Target, a bacterial KTSC domain-containing protein: MERYKNTGGNSGISFFETGTDYILVKFSDTARPYKYSYQKAGCCHVEKMKALARKGSGLNTYINQYVKDLYD

Starting antibody Fv: VH: QVQLVQSGAEVKKPGASVKVSCKASGYTFTGYEINWVRQAPGQGLEWMGWIDPDSGKTNYAQKVQGRVTMTADTSTSTAYMDLRSLRSDDTAVYYCARNSYDSETKSWLRLDVWGQGTTVTVSS VL: DIVMTQTPLSLSVTPGQPASISCKSSQSLLESDGKSYLYWYLQKPGQPPQLLIYEASNRASGVPDRFSGSGSGTDFTLKISRVEAEDVGIYYCMQGDQYPLTFGQGTKVEIK

This is the structural model for those sequences.
Amino acid sequence: MERYKNTGGNSGISFFETGTDYILVKFSDTARPYKYSYQKAGCCHVEKMKALARKGSGLNTYINQYVKDLYD
Amino acid sequence: QVQLVQSGAEVKKPGASVKVSCKASGYTFTGYEINWVRQAPGQGLEWMGWIDPDSGKTNYAQKVQGRVTMTADTSTSTAYMDLRSLRSDDTAVYYCARNSYDSETKSWLRLDVWGQGTTVTVSS
Amino acid sequence: DIVMTQTPLSLSVTPGQPASISCKSSQSLLESDGKSYLYWYLQKPGQPPQLLIYEASNRASGVPDRFSGSGSGTDFTLKISRVEAEDVGIYYCMQGDQYPLTFGQGTKVEIK
């Protein structure tokens, strides 16, 4: 997994990993990672999350607003 | 070779504090959390919490919340555990242990490398 | 907190014979990703614990293939196909599904 840069300094996300049709997100306060897939969350959400993850800001907010329960 | 090397044994009185160090080598120190686990004499393992050396975030077990501070010094690749207001039931071997990630299996390994342990004895 | 219960607490084995250790969790460790967040460790005499099995069934690097993990959900088993003298020590299961991370009581394995 890759470090989430967290340029805002207060995000609850520590790591991420991208695949062809998914993103894995490791939240700081949970013991296990969460998978967001095309199948469950849809390709548009997953690709937006990948872009935010690479940017290093806005990912946790996006998850809470649009995909909160759409993990595998 | 990945290695965690801990500071030496400590003898303390009740009410004192102890600070145990854990120096990492052979990997990128900011890459993974450092966990602290203790083992009272003749007993099992008890997780105390972790620190993420990249962010400085911590997560403490409720039993030690308020008495423990975990820190990391990235310039020396060293994690620290400071336990205050010591009691006799804090007598234990204290271990640091890291996580890591296996990209082939896409799995978090938990506590895959351990320090040698630091004996802390609390007696009047 | 998730309670981890190991059986037996003590095991005496003739060299070359199989051994089996059970670990039960008070809550399911199986998540929707299909993984069970269960870990096995061996603590040899005078040593720190060492990781044997991660996520129920995967052997850690350098762990001999006589060790195997199985199970899902709440019921897990560590098997040693042929116990060797170097396998003596205390075996612990641990759940990595929720904080706080919690261990079983340990199973002491001895050679008889």

The site spans target strand residues, including S14, F15, E17 and K26, and loops bearing M1, R3, K5, S28 to P33, and D72. The antibody starts with aromatic side chains against the target's F15 and P33, and acidic ones against its R3 and R32. Numbering is sequential along each chain.

All structures and outcomes here are computed, not measured. The current lead is the best design so far, initially the starting antibody.

## Variant 1

How does heavy-chain Y101G plus light-chain Y37K+Y99Q bind compared with the current lead?

Result: It is predicted to bind far more weakly and is dropped. No reliable pose emerges. In the lead, heavy-chain Y101 hydrogen-bonds to target E17, light-chain Y37 rests against target R32 and P33, and light-chain Y99 covers target D29 to A31. Losing these rings together probably removes too much support.

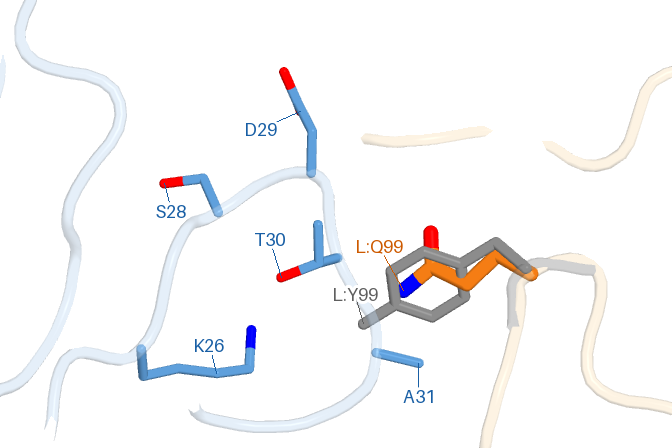
Light-chain Y99Q laid onto the earlier pose near target D29, T30 and A31, with the old side chain gray, the new orange and the target blue. Here and below, any dashes link polar atoms that lie close in one sampled model; the description keeps to bonds found in a majority of the models.

## Variant 2

Should heavy-chain E33Y+D54Y plus light-chain Q98E be avoided?

Result: No, it boosts predicted binding and becomes the lead. Heavy-chain E33 only grazed the target, whereas Y33 hydrogen-bonds to target S14 and lies against F15. Heavy-chain Y54 trades a salt bridge with target R3 for packing along R3 and K5 and a hydrogen bond to the K5 backbone. Light-chain position 98 stays peripheral. The tyrosines plausibly fill unused space, though neither is tested alone.

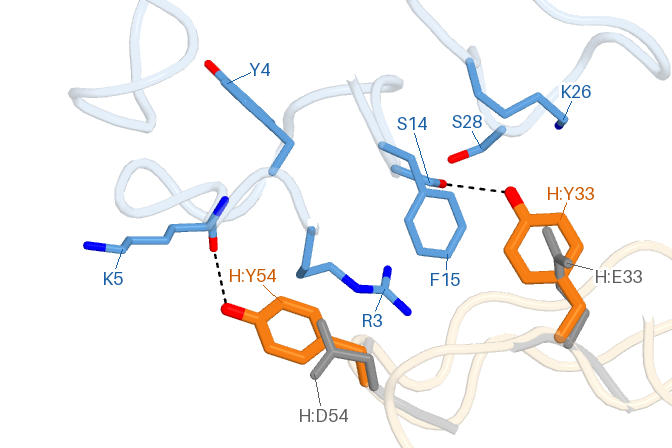
Heavy-chain E33Y+D54Y with target R3, K5, S14 and F15.

## Variant 3

Is heavy-chain L109G a poorer binder than the current lead?

Result: No, it is predicted to be a far better binder and takes the lead. Neither residue steadily touches the target. However, heavy-chain W108 replaces heavy-chain R110 in hydrogen-bonding to the target A31 backbone, and light-chain D33 gains a salt bridge to target R32. Glycine's flexibility may let CDR-H3 settle more favorably.

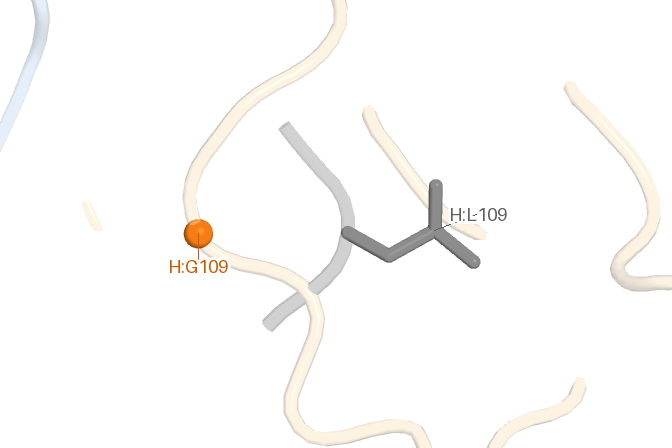
Heavy-chain L109G, with the old binder laid onto the new pose and no target residue close enough to draw.

## Variant 4

After heavy-chain Y32F+Y33W+Y54F plus light-chain Y99S, does the antibody attach better?

Result: No, it is expected to attach far less well and is discarded. Heavy-chain W33 shifts from target S14 and F15 to K26 and S28, heavy-chain F54 loses target K5, and heavy-chain F32 loses a faint touch on target R3. Light-chain S99 gives up most contact with target D29 to A31. Aromatic character alone seems insufficient, although the serine could explain much of the loss.

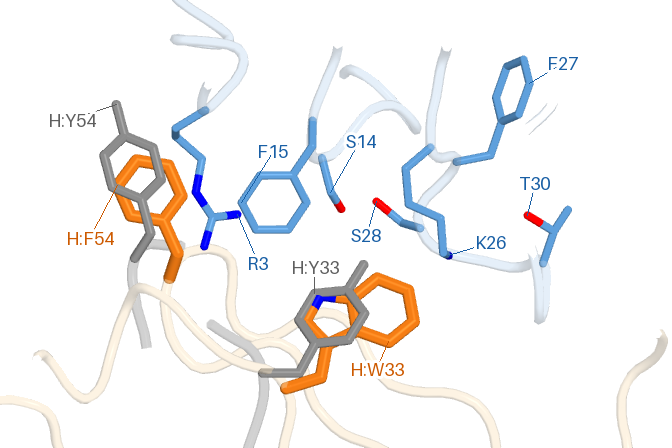
Heavy-chain Y33W+Y54F with target R3, S14, F15, K26 and S28.

## Variant 5

How does heavy-chain Y101E plus light-chain S32Q+Y37G+D97E compare with the current lead?

Result: Its modelled binding is far weaker, so the lead stays. Heavy-chain E101 places a negative charge beside target E17, a likely repulsion where tyrosine made a hydrogen bond. Light-chain Q32 loses the bond to the target D72 backbone, and light-chain G37 leaves target R32. Light-chain E97 gains a salt bridge to that arginine, but light-chain D33 loses its own.

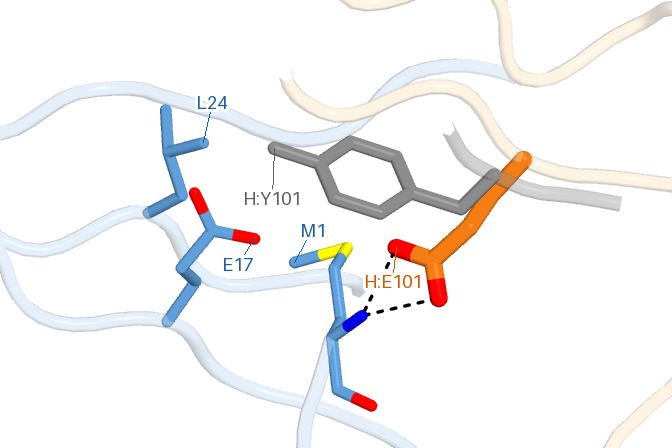
Heavy-chain Y101E with target M1, E17 and L24.

## Variant 6

Should light-chain S32K+Y37I+G96F be avoided?

Result: Yes, predicted binding drops, and the changes are not kept. Light-chain K32 lies against target Y71 and D72 without serine's backbone hydrogen bond, and light-chain I37 hardly reaches target R32. Light-chain F96 adds packing on target A31, apparently too little to compensate.

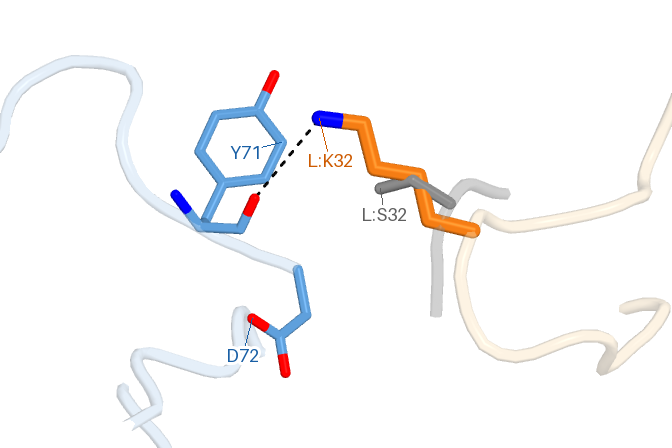
Light-chain S32K with target Y71 and D72.

## Variant 7

Is heavy-chain D52N a poorer binder than the current lead?

Result: Yes, it is predicted to be far poorer and is rejected. No dependable pose is found. Heavy-chain D52 forms a salt bridge with target R3. Asparagine is similar in size but neutral, so this isolated change suggests that the charge anchors the interface.

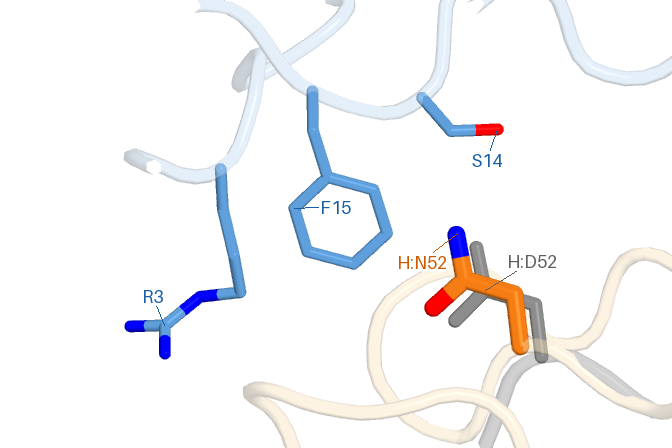
Heavy-chain D52N with target R3, S14 and F15.

## Variant 8

Does heavy-chain S55D+L111M plus light-chain S36T+A60L make the antibody attach better?

Result: Yes, it is expected to attach better and becomes the lead. None of these positions holds a steady target contact, before or after. Heavy-chain N59 gains a hydrogen bond to the target S28 backbone, perhaps through a loop adjustment, but the contacts do not reveal which change helps.

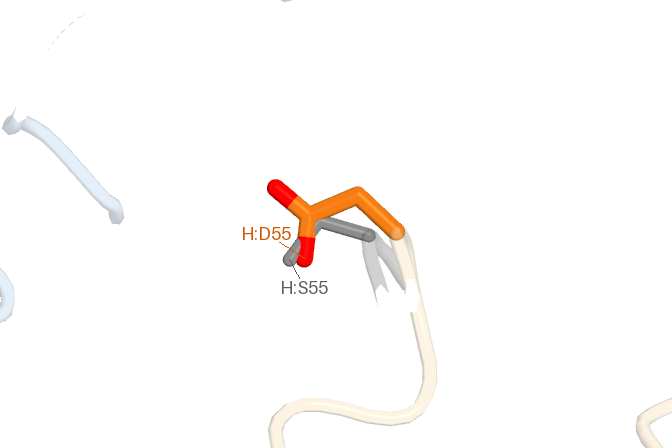
Heavy-chain S55D, with no target residue near enough to draw.

## Variant 9

How does light-chain L60F bind relative to the current lead?

Result: It is predicted to bind about equally and is not adopted. This CDR-L2 position stays off the target with either side chain. Heavy-chain K106 loses its packing on target Y22, which suggests that contact matters little.

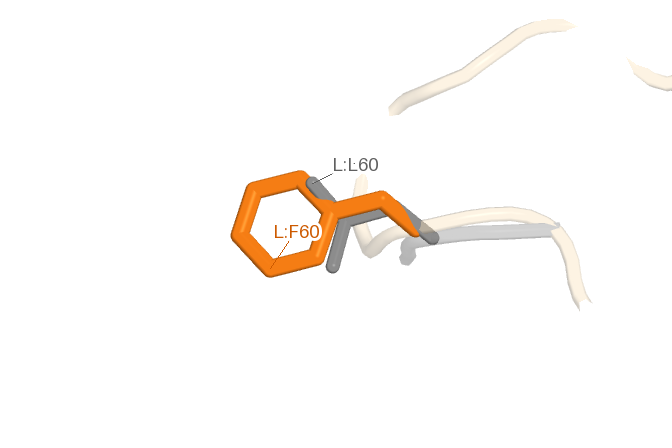
Light-chain L60F, with no target residue in drawing range.

## Variant 10

Should heavy-chain Y33L+K106L plus light-chain E31I be avoided?

Result: Yes, computed binding falls, leaving the lead unchanged. Heavy-chain L33 still touches target F15 but has no hydroxyl for S14. Heavy-chain L106 moves from target Y22 to L24, and light-chain I31 loses target R32 entirely. These greasy side chains probably suit the polar parts of the site poorly.

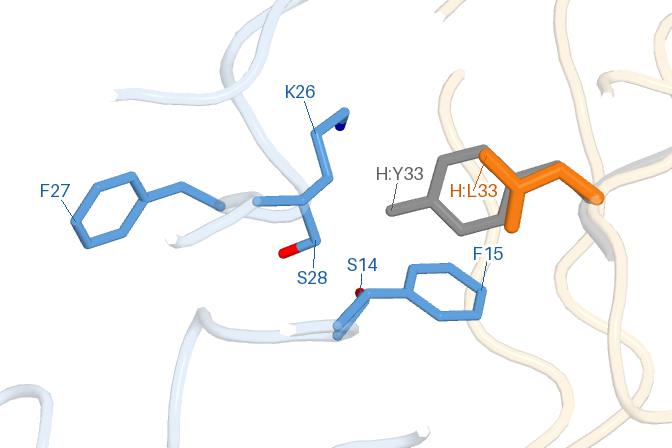
Heavy-chain Y33L with target S14, F15 and K26.

## Variant 11

Is heavy-chain D52Y plus light-chain E31H+Y37F a poorer binder than the current lead?

Result: Yes, far poorer by prediction, and it is set aside. Heavy-chain Y52 packs against target R3, S14 and F15 and bonds to the S14 backbone, but forfeits the R3 salt bridge. Light-chain H31 and F37 still touch target R32, though its salt bridges to light-chain positions 31 and 33 give way to one with light-chain D97. Read alongside heavy-chain D52N, this suggests that extra packing cannot replace the charge at 52.

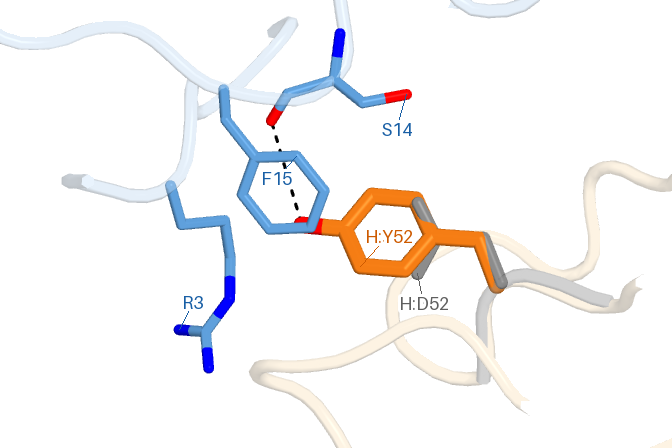
Heavy-chain D52Y with target R3, S14 and F15.

## Variant 12

After heavy-chain W108M plus light-chain Y37N+D97S+E98W, does the antibody attach better?

Result: No, modelled attachment is far worse, and the lead stands. The variant has no trustworthy pose. Heavy-chain W108 spans target M1, F15, K26 and P33 and bonds to the A31 backbone, a role methionine is unlikely to fill. Light-chain Y37 also supported target R32, while light-chain D97 and E98 were marginal. Tryptophan's loss is a likely cause, but is not isolated.

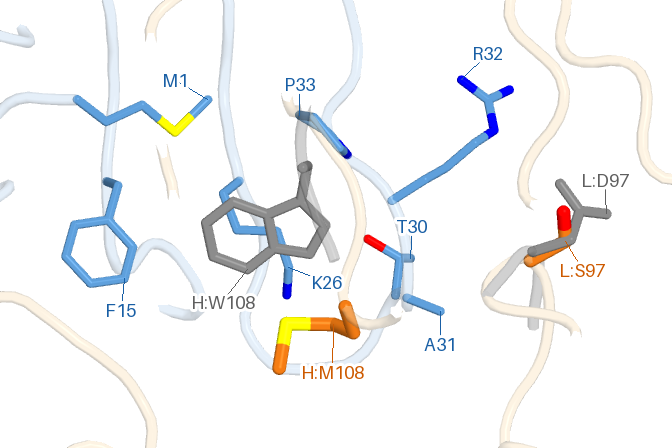
Heavy-chain W108M and light-chain D97S laid onto the earlier pose near target F15, A31, R32 and P33.

## Variant 13

How does light-chain G96K compare with the current lead?

Result: It is predicted to bind more weakly and is dropped. Like glycine, lysine only brushes target A31 and R32, and heavy-chain N59 loses its bond to target S28. Phenylalanine here also accompanied a loss, so CDR-L3 may need glycine's small size or flexibility.

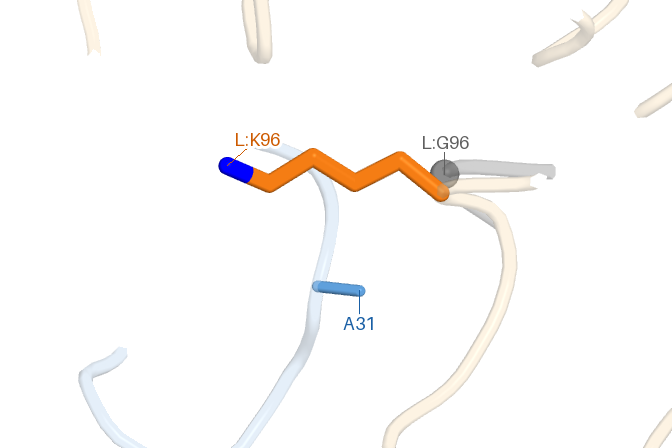
Light-chain G96K with target A31.

## Variant 14

Should heavy-chain Y33S+N59S plus light-chain Y37F+Y99R be avoided?

Result: Yes, predicted binding drops sharply, and nothing carries forward. The heavy-chain serines seem too short, losing target S14 and F15 at position 33 and target S28 at position 59. Light-chain R99 bonds to the target D29 backbone but gives up tyrosine's hydrogen bond to target K26 and its packing on T30 and A31. Light-chain F37 keeps contact with target R32.

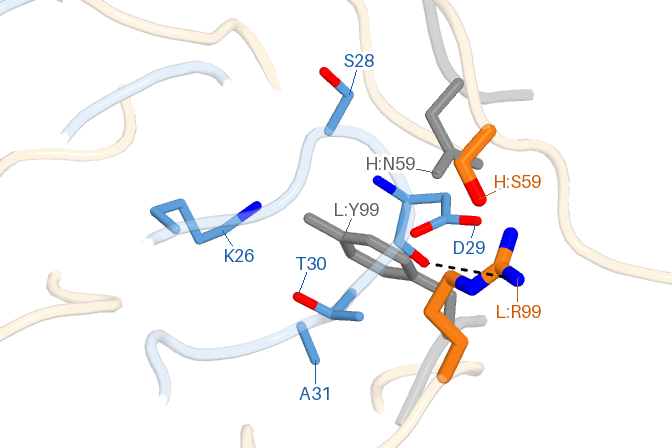
Light-chain Y99R and heavy-chain N59S with target K26 and S28 to A31.

## Variant 15

Is light-chain E31Q a poorer binder than the current lead?

Result: No, it is predicted to be roughly equivalent, and the lead is retained. Glutamine still lies against target R32 and replaces the salt bridge with a hydrogen bond. This charge appears dispensable, perhaps because light-chain D33 also pairs with that arginine.

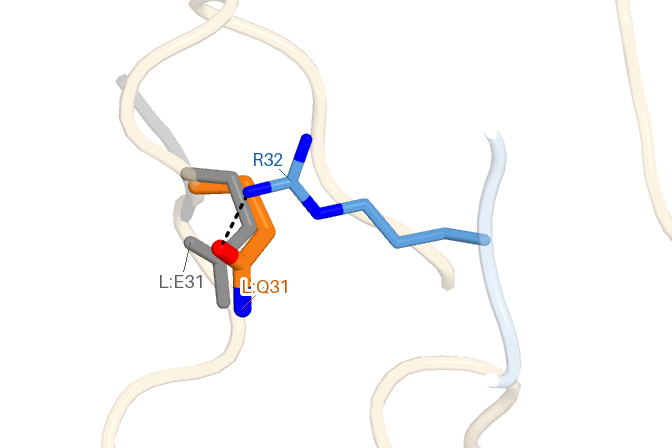
Light-chain E31Q with target R32.

## What this target wants

Variant 8 is the best overall, with a confidently modelled interface and far better predicted binding than the start. It carries heavy-chain E33Y+D54Y+S55D+L109G+L111M and light-chain S36T+A60L+Q98E.

Final sequence: VH: QVQLVQSGAEVKKPGASVKVSCKASGYTFTGYYINWVRQAPGQGLEWMGWIDPYDGKTNYAQKVQGRVTMTADTSTSTAYMDLRSLRSDDTAVYYCARNSYDSETKSWGRMDVWGQGTTVTVSS VL: DIVMTQTPLSLSVTPGQPASISCKSSQSLLESDGKTYLYWYLQKPGQPPQLLIYEASNRLSGVPDRFSGSGSGTDFTLKISRVEAEDVGIYYCMQGDEYPLTFGQGTKVEIK

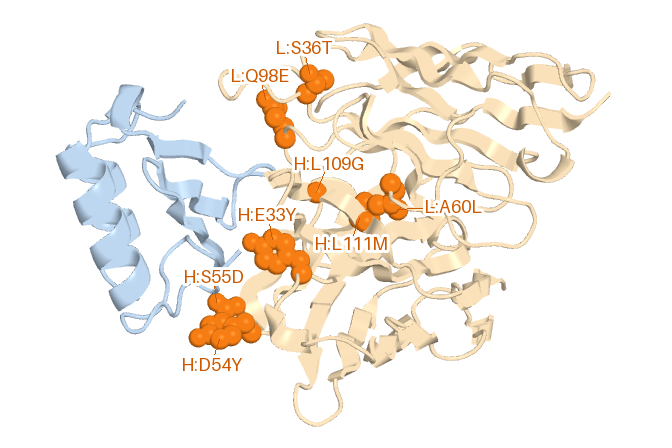
The final complex, with the target pale blue, the antibody pale orange and side chains that differ from the start as orange spheres.

The predictions most clearly favor an acid at heavy-chain 52 facing target R3, and glycine at heavy-chain 109 and light-chain 96. Each rests on a single change.

Combined changes point to aromatic side chains that both pack and hydrogen-bond. On the heavy chain these are Y33 for target S14 and F15, Y101 for target E17, and W108 for target F15, P33 and the A31 backbone, while Y54 covers target R3 and K5. Light-chain Y99 suits target K26 and D29 to A31. Target R32 is served by light-chain Y37 and D33, with either glutamate or glutamine at light-chain 31.

The predictions argue against neutralizing heavy-chain D52, enlarging light-chain G96, stripping the aromatic rings or placing an acid beside target E17.